Side-chain swaps in an antibody Fv against YhcF

The target was YhcF, an uncharacterized HTH-type transcriptional regulator from Bacillus subtilis: MDNQFQSSKPIYLQIADQIFYRLVRKELLPGDKLPSVREMAIQTKVNPNTIQRTYSEMERLGIVETRRGQGTFIAEKAEIVDELKDKLTREVLEGFVKQMKELGLTKEEMLEGIKTFTEGG

The starting Fv, numbered sequentially along each chain, was: VH: QVQLVQSGAEVKKPGASVKVSCKASGYKFISYSINWVRQATGQGLEWMGWMRPFSGKTGYAQKFQGRVTMTRNTSISTAYMELSSLRSEDTAVYYCARFRLSLSFETVERTEVWGQGTTVTVSS VL: QSVLTQPPSVSAAPGQKVTISCSGSSSNIGRLSVYWYQQLPGTAPKLLIYSNKYRASGIPDRFSGSKSGTSATLGITGLQTGDEADYYCGTYDSSLNGYFVFGGGTKLTVL

This is the structural model for those sequences.
Amino acid sequence: MDNQFQSSKPIYLQIADQIFYRLVRKELLPGDKLPSVREMAIQTKVNPNTIQRTYSEMERLGIVETRRGQGTFIAEKAEIVDELKDKLTREVLEGFVKQMKELGLTKEEMLEGIKTFTEGG
Amino acid sequence: QVQLVQSGAEVKKPGASVKVSCKASGYKFISYSINWVRQATGQGLEWMGWMRPFSGKTGYAQKFQGRVTMTRNTSISTAYMELSSLRSEDTAVYYCARFRLSLSFETVERTEVWGQGTTVTVSS
Amino acid sequence: QSVLTQPPSVSAAPGQKVTISCSGSSSNIGRLSVYWYQQLPGTAPKLLIYSNKYRASGIPDRFSGSKSGTSATLGITGLQTGDEADYYCGTYDSSLNGYFVFGGGTKLTVL
């Protein structure tokens, strides 16, 4: 796995976001086993300590559960994928709305722009 | 300060419906699920379901499926729980809560918040 | 009745230690995070412990949580009369579509 990391955001958060996108895209499912810390470090070319921090934070938030002798698994919570999808969608919308307001667009102009742009697609 | 303020006590007859409101303040209402929990007098806590304000999506405990509807009005940051076909065993205090289950590492709200509770009494 | 079984009551003297157990199954505690709540008389519940062992904000370190296999434990040391309350465990359960469930509750009396 060849990853490009932004300098403005901690690497462990960017790794967590990659896992979240895979869950939202259904490339990874609740109950699935994540790669070991070592395997993920190799795949992402990231220090194993950073992967360990990522997994530990995800466990603290209840996103994963570590099962001794078996590894780290995505939690089987009913709303986990929907919560992640909502979170990621809101972050994109917040950025979009902020940038459009900086350009002087009204709410109506934002809605019309999205409609026009997506119709061409 | 994060708050959840619920509507007042209700007295209902069997077969009626009740709709409890839960007004949020001090945080971005659309960013976090609202859970509903009830407690009959002298009994334990009973989880009823969650509602996601952003999408309106819900998940209901099997016991309440078909009788409960959880909704919201995002313009006034208010969640609602409606329970229909009331029976005497539905007499309870009903709580709304924002559970700590946020998935953001950076700006995740650090506390779980509960409303003050709404007493619903079902009697003939 | 709940898929999570707690003792109905426990008691201990001020200054002592008490533990409150929560027994579940492989579909809940065995694979999903455990939460603990305190409910003081006449009040809404308050989160004490989340994700098995982490204390919620403002909770003193004399409260602790752990789990082993399909059982979880809330530990309270240095008991105070103000700890007299009902205590609930909670978790998600894969056999209940991944929805949340509370234990039956444990009444703690401080003698």

All structures and binding effects here came from a prediction model, not from experiments.

Carrying heavy-chain Ser55Lys/Ser104Asn, the first design was predicted to attach about as firmly as the starting Fv, which stayed the reference. Before and after, position 55 in CDR-H2 only grazed target Asp86, and 104 in CDR-H3 only grazed target Leu61 and Lys87. Both probably sat too far out to matter much.

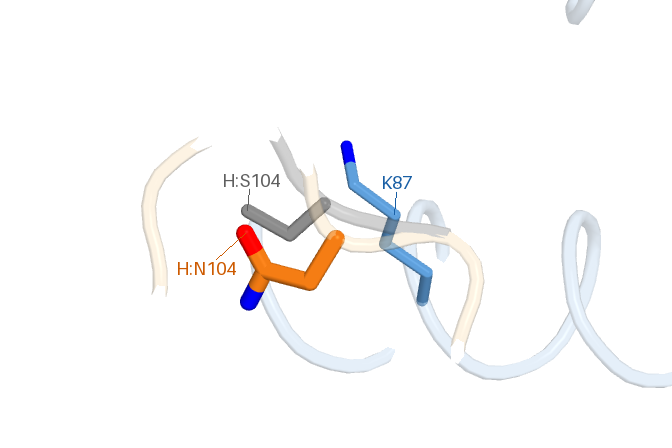
Heavy-chain Ser104Asn beside target Lys87, with the old side chain gray, the new one orange and the target blue. The close-ups each come from a single predicted structure, whose polar contacts are dashed; the description keeps to bonds found in a majority of the models.

The heavy-chain Arg52Lys/light-chain Tyr35Glu mutant was expected to bind far less avidly than the reference. Arg52 in CDR-H2 had formed salt bridges with target Glu79 and Asp86, while Tyr35 in CDR-L1 had hydrogen-bonded to target Lys77. Lysine may not span two acids as arginine can, but the mutant could not be placed reliably, so the cause stayed open.

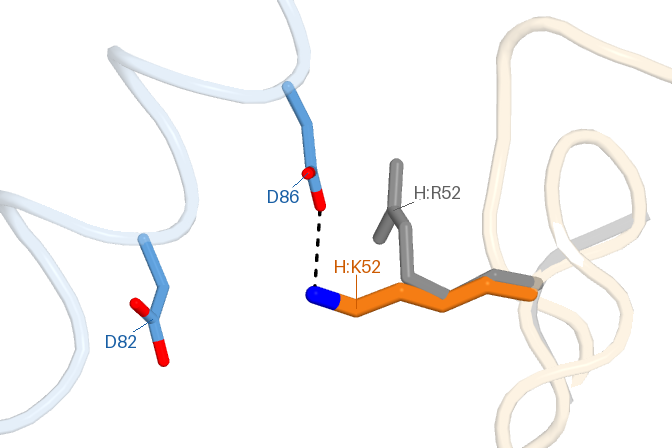
Heavy-chain Arg52Lys near target Asp82 and Asp86, with the old binder overlaid on the new pose.

For light-chain Leu32His/Tyr50Glu, predicted affinity decreased relative to the reference. In CDR-L1, His32 kept leucine's contact with target Glu76 but lost Ala75. Framework Glu50 replaced tyrosine's packing against target Arg60 with a salt bridge, while heavy-chain Ser33 and Arg52 lost their bonds to target Glu79. New charge pairing apparently could not cover the losses.

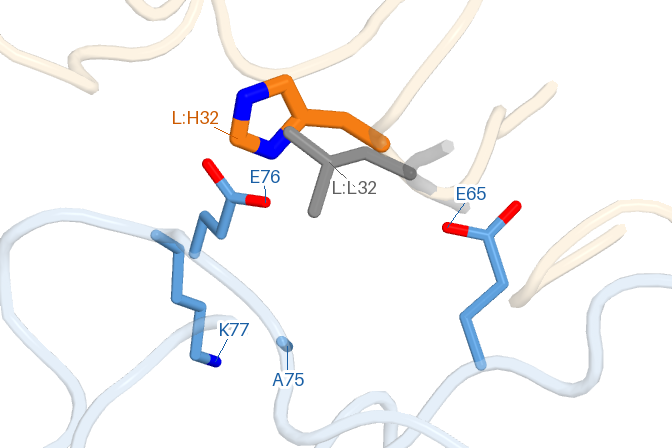
Light-chain Leu32His with target Glu65, Ala75, Glu76 and Lys77.

Versus the reference, heavy-chain Phe54Asn/light-chain Gly98Asp was modelled as a much weaker binder, in a different pose. Phe54 in CDR-H2 had lain against target Asp86, Thr89, Arg90 and Leu93, whereas asparagine found no lasting contact. Gly98 in CDR-L3 had shared a backbone hydrogen bond with target Ala78, and aspartate instead sat near target Asp82. Lost packing and charge repulsion were both plausible causes.

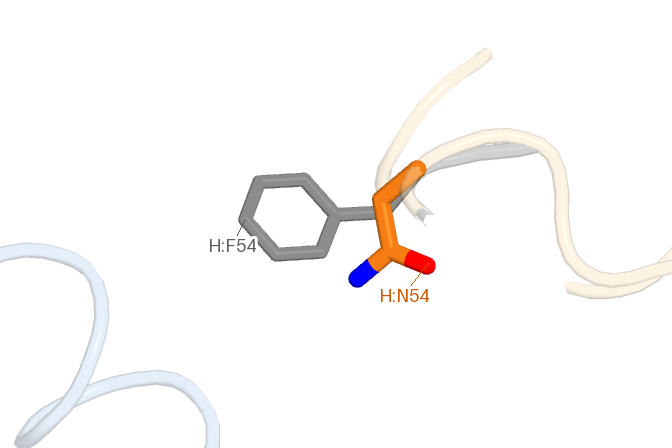
Heavy-chain Phe54Asn, with the old binder overlaid on the new pose.

The model suggested that heavy-chain Ser31Tyr/Trp50His left affinity about where it was, so neither swap was kept. In CDR-H1, Tyr31 leaned on target Arg90, which serine had only brushed, and hydrogen-bonded to target Glu94. In CDR-H2, His50 kept tryptophan's packing against target Glu79 and added a hydrogen bond. Heavy-chain Ile30 and Ser33, however, let go of Arg90 and Glu79 respectively, perhaps cancelling the gains.

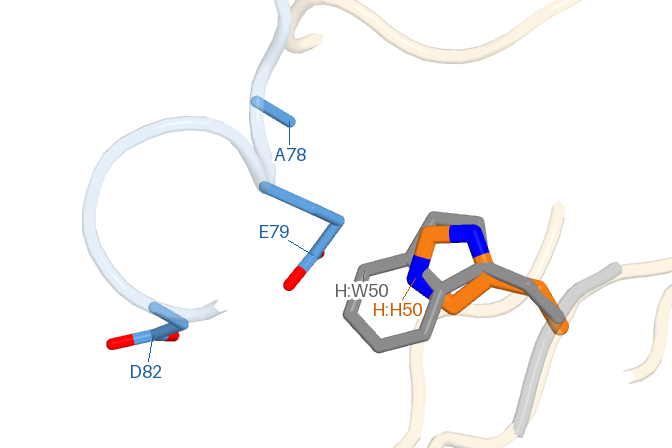
Heavy-chain Trp50His with target Ala78, Glu79 and Asp82.

Carrying heavy-chain Ser31Asp/Phe105Leu, the binder was predicted to attach slightly more firmly, and it became the reference. Asp31 turned a marginal contact with target Arg90 into a salt bridge. In CDR-H3, Leu105 retained phenylalanine's target partners, Leu13, Glu57 and Leu61, and also reached Ala16 and Met58. Either the charge pair or the altered hydrophobic fit could have helped.

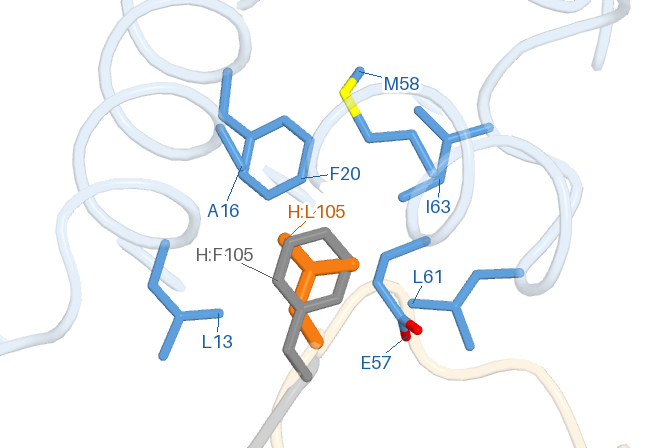
Heavy-chain Phe105Leu among target Leu13, Ala16, Glu57, Met58 and Leu61.

The heavy-chain Ser104Asn/light-chain Leu32Asn mutant was expected to bind more avidly than the reference, and replaced it. Position 104 remained peripheral. Leu32 had rested against target Ala75 and Glu76, whereas Asn32 packed against Glu76 and hydrogen-bonded to its backbone. An amide suits a loop with available backbone groups, making this the likelier explanation, though neither swap was tried alone.

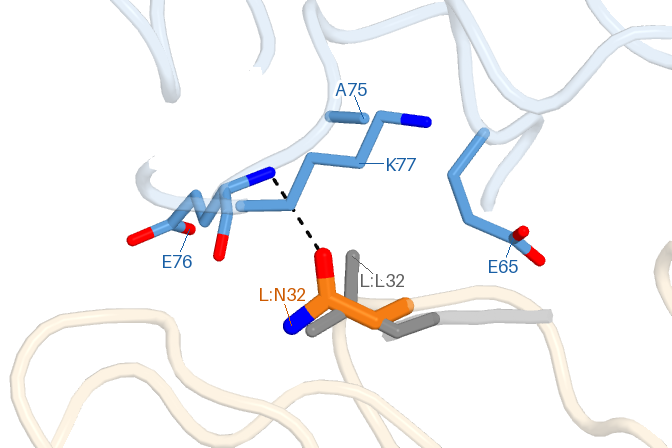
Light-chain Leu32Asn with target Glu65, Ala75, Glu76 and Lys77.

With heavy-chain Ser102Asn/Arg110Val, both in CDR-H3, computed affinity increased, and this design became the reference. Arg110 had put a positive charge near target Arg60, which neutral valine merely skimmed. Position 102 traded a faint contact with target Leu61 for faint ones with Lys87 and Arg90. Heavy-chain Leu101 now met target Leu61, and the backbones of heavy-chain Leu105 and Thr107 bonded to Arg60. Relieving the repulsion may have let the loop settle, although Asn102 could have contributed.

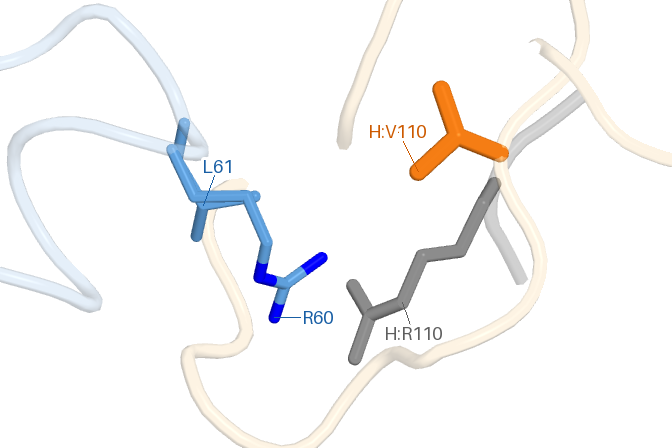
Heavy-chain Arg110Val beside target Arg60 and Leu61.

Versus that reference, light-chain Asn32His/Ser94His was predicted to be the weaker binder. His32 still touched target Glu76 but lacked the bond to its backbone, and His94 in CDR-L3 gave up serine's hydrogen bond to the same residue. Heavy-chain Ser33 and Arg52 again lost their hold on target Glu79. Histidine may be too bulky to fit well around Glu76.

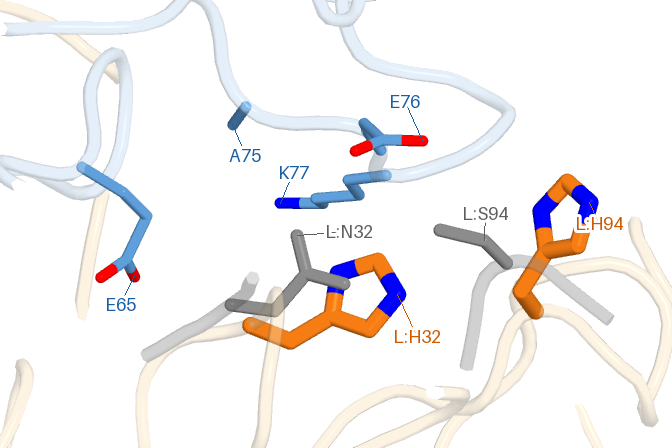
Light-chain Asn32His/Ser94His with target Glu65, Ala75, Glu76 and Lys77.

The model suggested that heavy-chain Leu103Lys/light-chain Ser94Tyr left affinity lower than before. Leu103 in CDR-H3 had nestled among target Ile63, Glu83, Leu84 and Lys87, but lysine only skirted Lys87, Arg90 and Glu91. Tyr94 touched target Glu76 without serine's hydrogen bond, and the salt bridge from heavy-chain Lys28 to target Glu94 disappeared. Either swap could have been responsible.

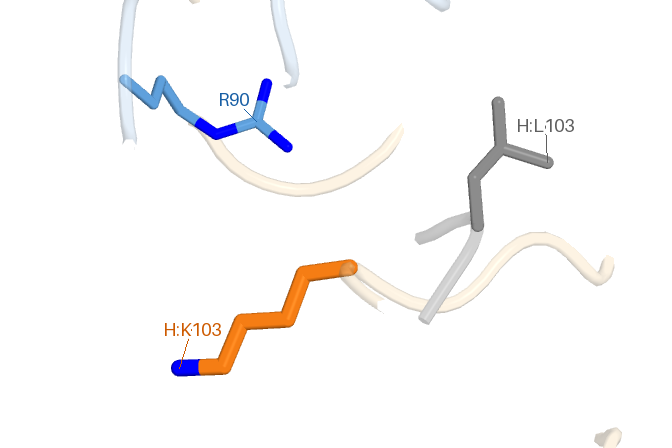
Heavy-chain Leu103Lys near target Arg90, with the old binder overlaid on the new pose.

Carrying heavy-chain Leu103Arg/Thr107Glu, the binder was predicted to attach about as firmly as the reference, which was retained. Arg103 preserved packing with target Ile63, Glu83 and Leu84, formed a salt bridge with Glu83 and bonded to the backbone of target Leu61, though it approached positive target Lys77. Charge therefore seemed tolerable if the site stayed filled. Position 107 in CDR-H3 held target Arg60 through its backbone with either side chain.

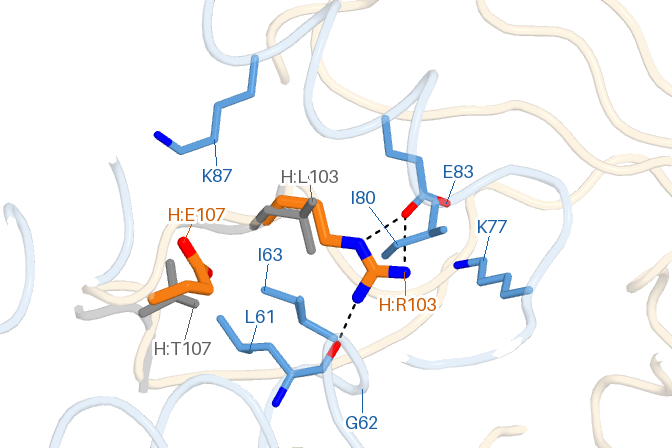
Heavy-chain Leu103Arg/Thr107Glu with target Leu61, Ile63, Lys77 and Glu83.

The heavy-chain Leu103Ile/Leu105Phe mutant was expected to bind much as the reference did, and was not adopted. Ile103 kept leucine's partners and added target Phe20, while Phe105 spread onto target Tyr12, Ala16, Phe20, Met58 and Ile63. Nearby heavy-chain Leu101 and Glu106 lost their packing, so the extra bulk may simply have redistributed the loop's grip.

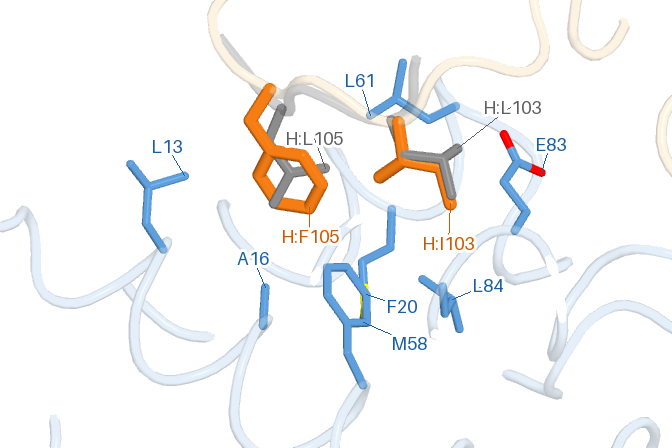
Heavy-chain Leu103Ile/Leu105Phe among target Leu13, Phe20, Leu61, Glu83 and Leu84.

For heavy-chain Leu101Tyr/light-chain Ser51Ile, computed affinity fell relative to the reference. Tyr101 in CDR-H3 met target Leu61 as leucine had. Ser51 in CDR-L2 had hydrogen-bonded to the backbone of target Arg60, which isoleucine's side chain cannot do, and Ile51 made only glancing contacts. Heavy-chain Leu105 and Thr107 also lost their bonds to Arg60, suggesting that the wider network around it had been disturbed.

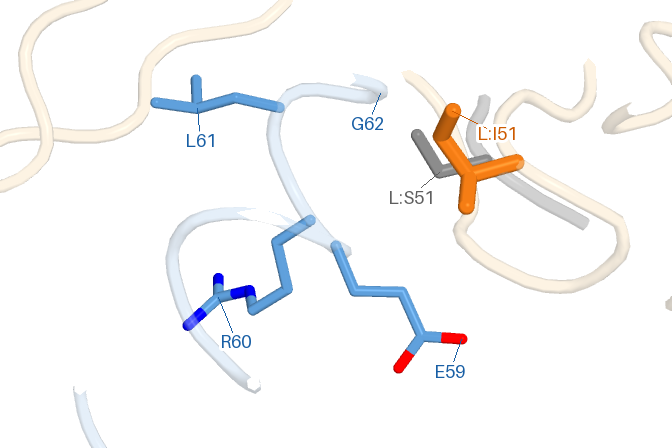
Light-chain Ser51Ile with target Glu59, Arg60, Leu61 and Gly62.

Versus the reference, heavy-chain Asn104Ser/light-chain Tyr54Phe was modelled as a roughly equal binder, and the reference stood. Position 104 again hardly reached target Leu61 and Lys87. In CDR-L2, Phe54 lay against target Arg60 just as tyrosine had, so the hydroxyl seemed dispensable.

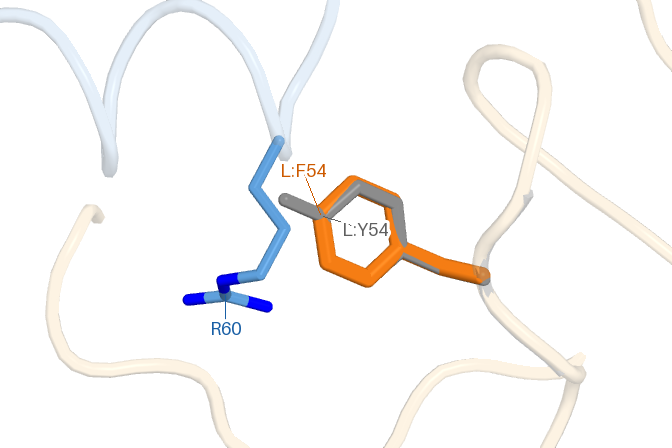
Light-chain Tyr54Phe beside target Arg60.

The best design combined heavy-chain Ser31Asp/Ser102Asn/Ser104Asn/Phe105Leu/Arg110Val with light-chain Leu32Asn. Its interface was confidently modelled, and it was predicted to bind far better than the starting Fv.

Its sequence was: VH: QVQLVQSGAEVKKPGASVKVSCKASGYKFIDYSINWVRQATGQGLEWMGWMRPFSGKTGYAQKFQGRVTMTRNTSISTAYMELSSLRSEDTAVYYCARFRLNLNLETVEVTEVWGQGTTVTVSS VL: QSVLTQPPSVSAAPGQKVTISCSGSSSNIGRNSVYWYQQLPGTAPKLLIYSNKYRASGIPDRFSGSKSGTSATLGITGLQTGDEADYYCGTYDSSLNGYFVFGGGTKLTVL

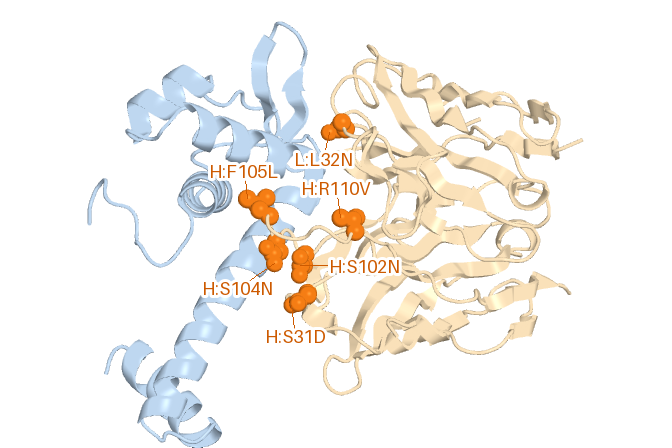
The final complex, with the target pale blue, the binder pale orange and the changed side chains as orange spheres.

Since every swap came paired with another, preferences at single positions remained inferences. On the heavy chain, the predictions favored keeping Phe54 against the target helix around Arg90, with leucine or phenylalanine at 105 on the patch around target Leu13 and Leu61. Position 103 appeared to need a side chain that stayed against target Ile63 and Leu84, as leucine, isoleucine and arginine did. The favored charges complemented the target: Arg52 and Lys57 toward its Glu79, Asp82 and Asp86, Asp31 toward its Arg90, and a neutral residue at 110 near its Arg60.

On the light chain, the predictions favored small hydrogen-bonding residues, with Asn32 and Ser94 at target Glu76 and Ser51 at target Arg60. They went against designs that put bulkier side chains at those positions, placed an acid near target Asp82, or gave up the contacts of heavy-chain 52, 54 or 103.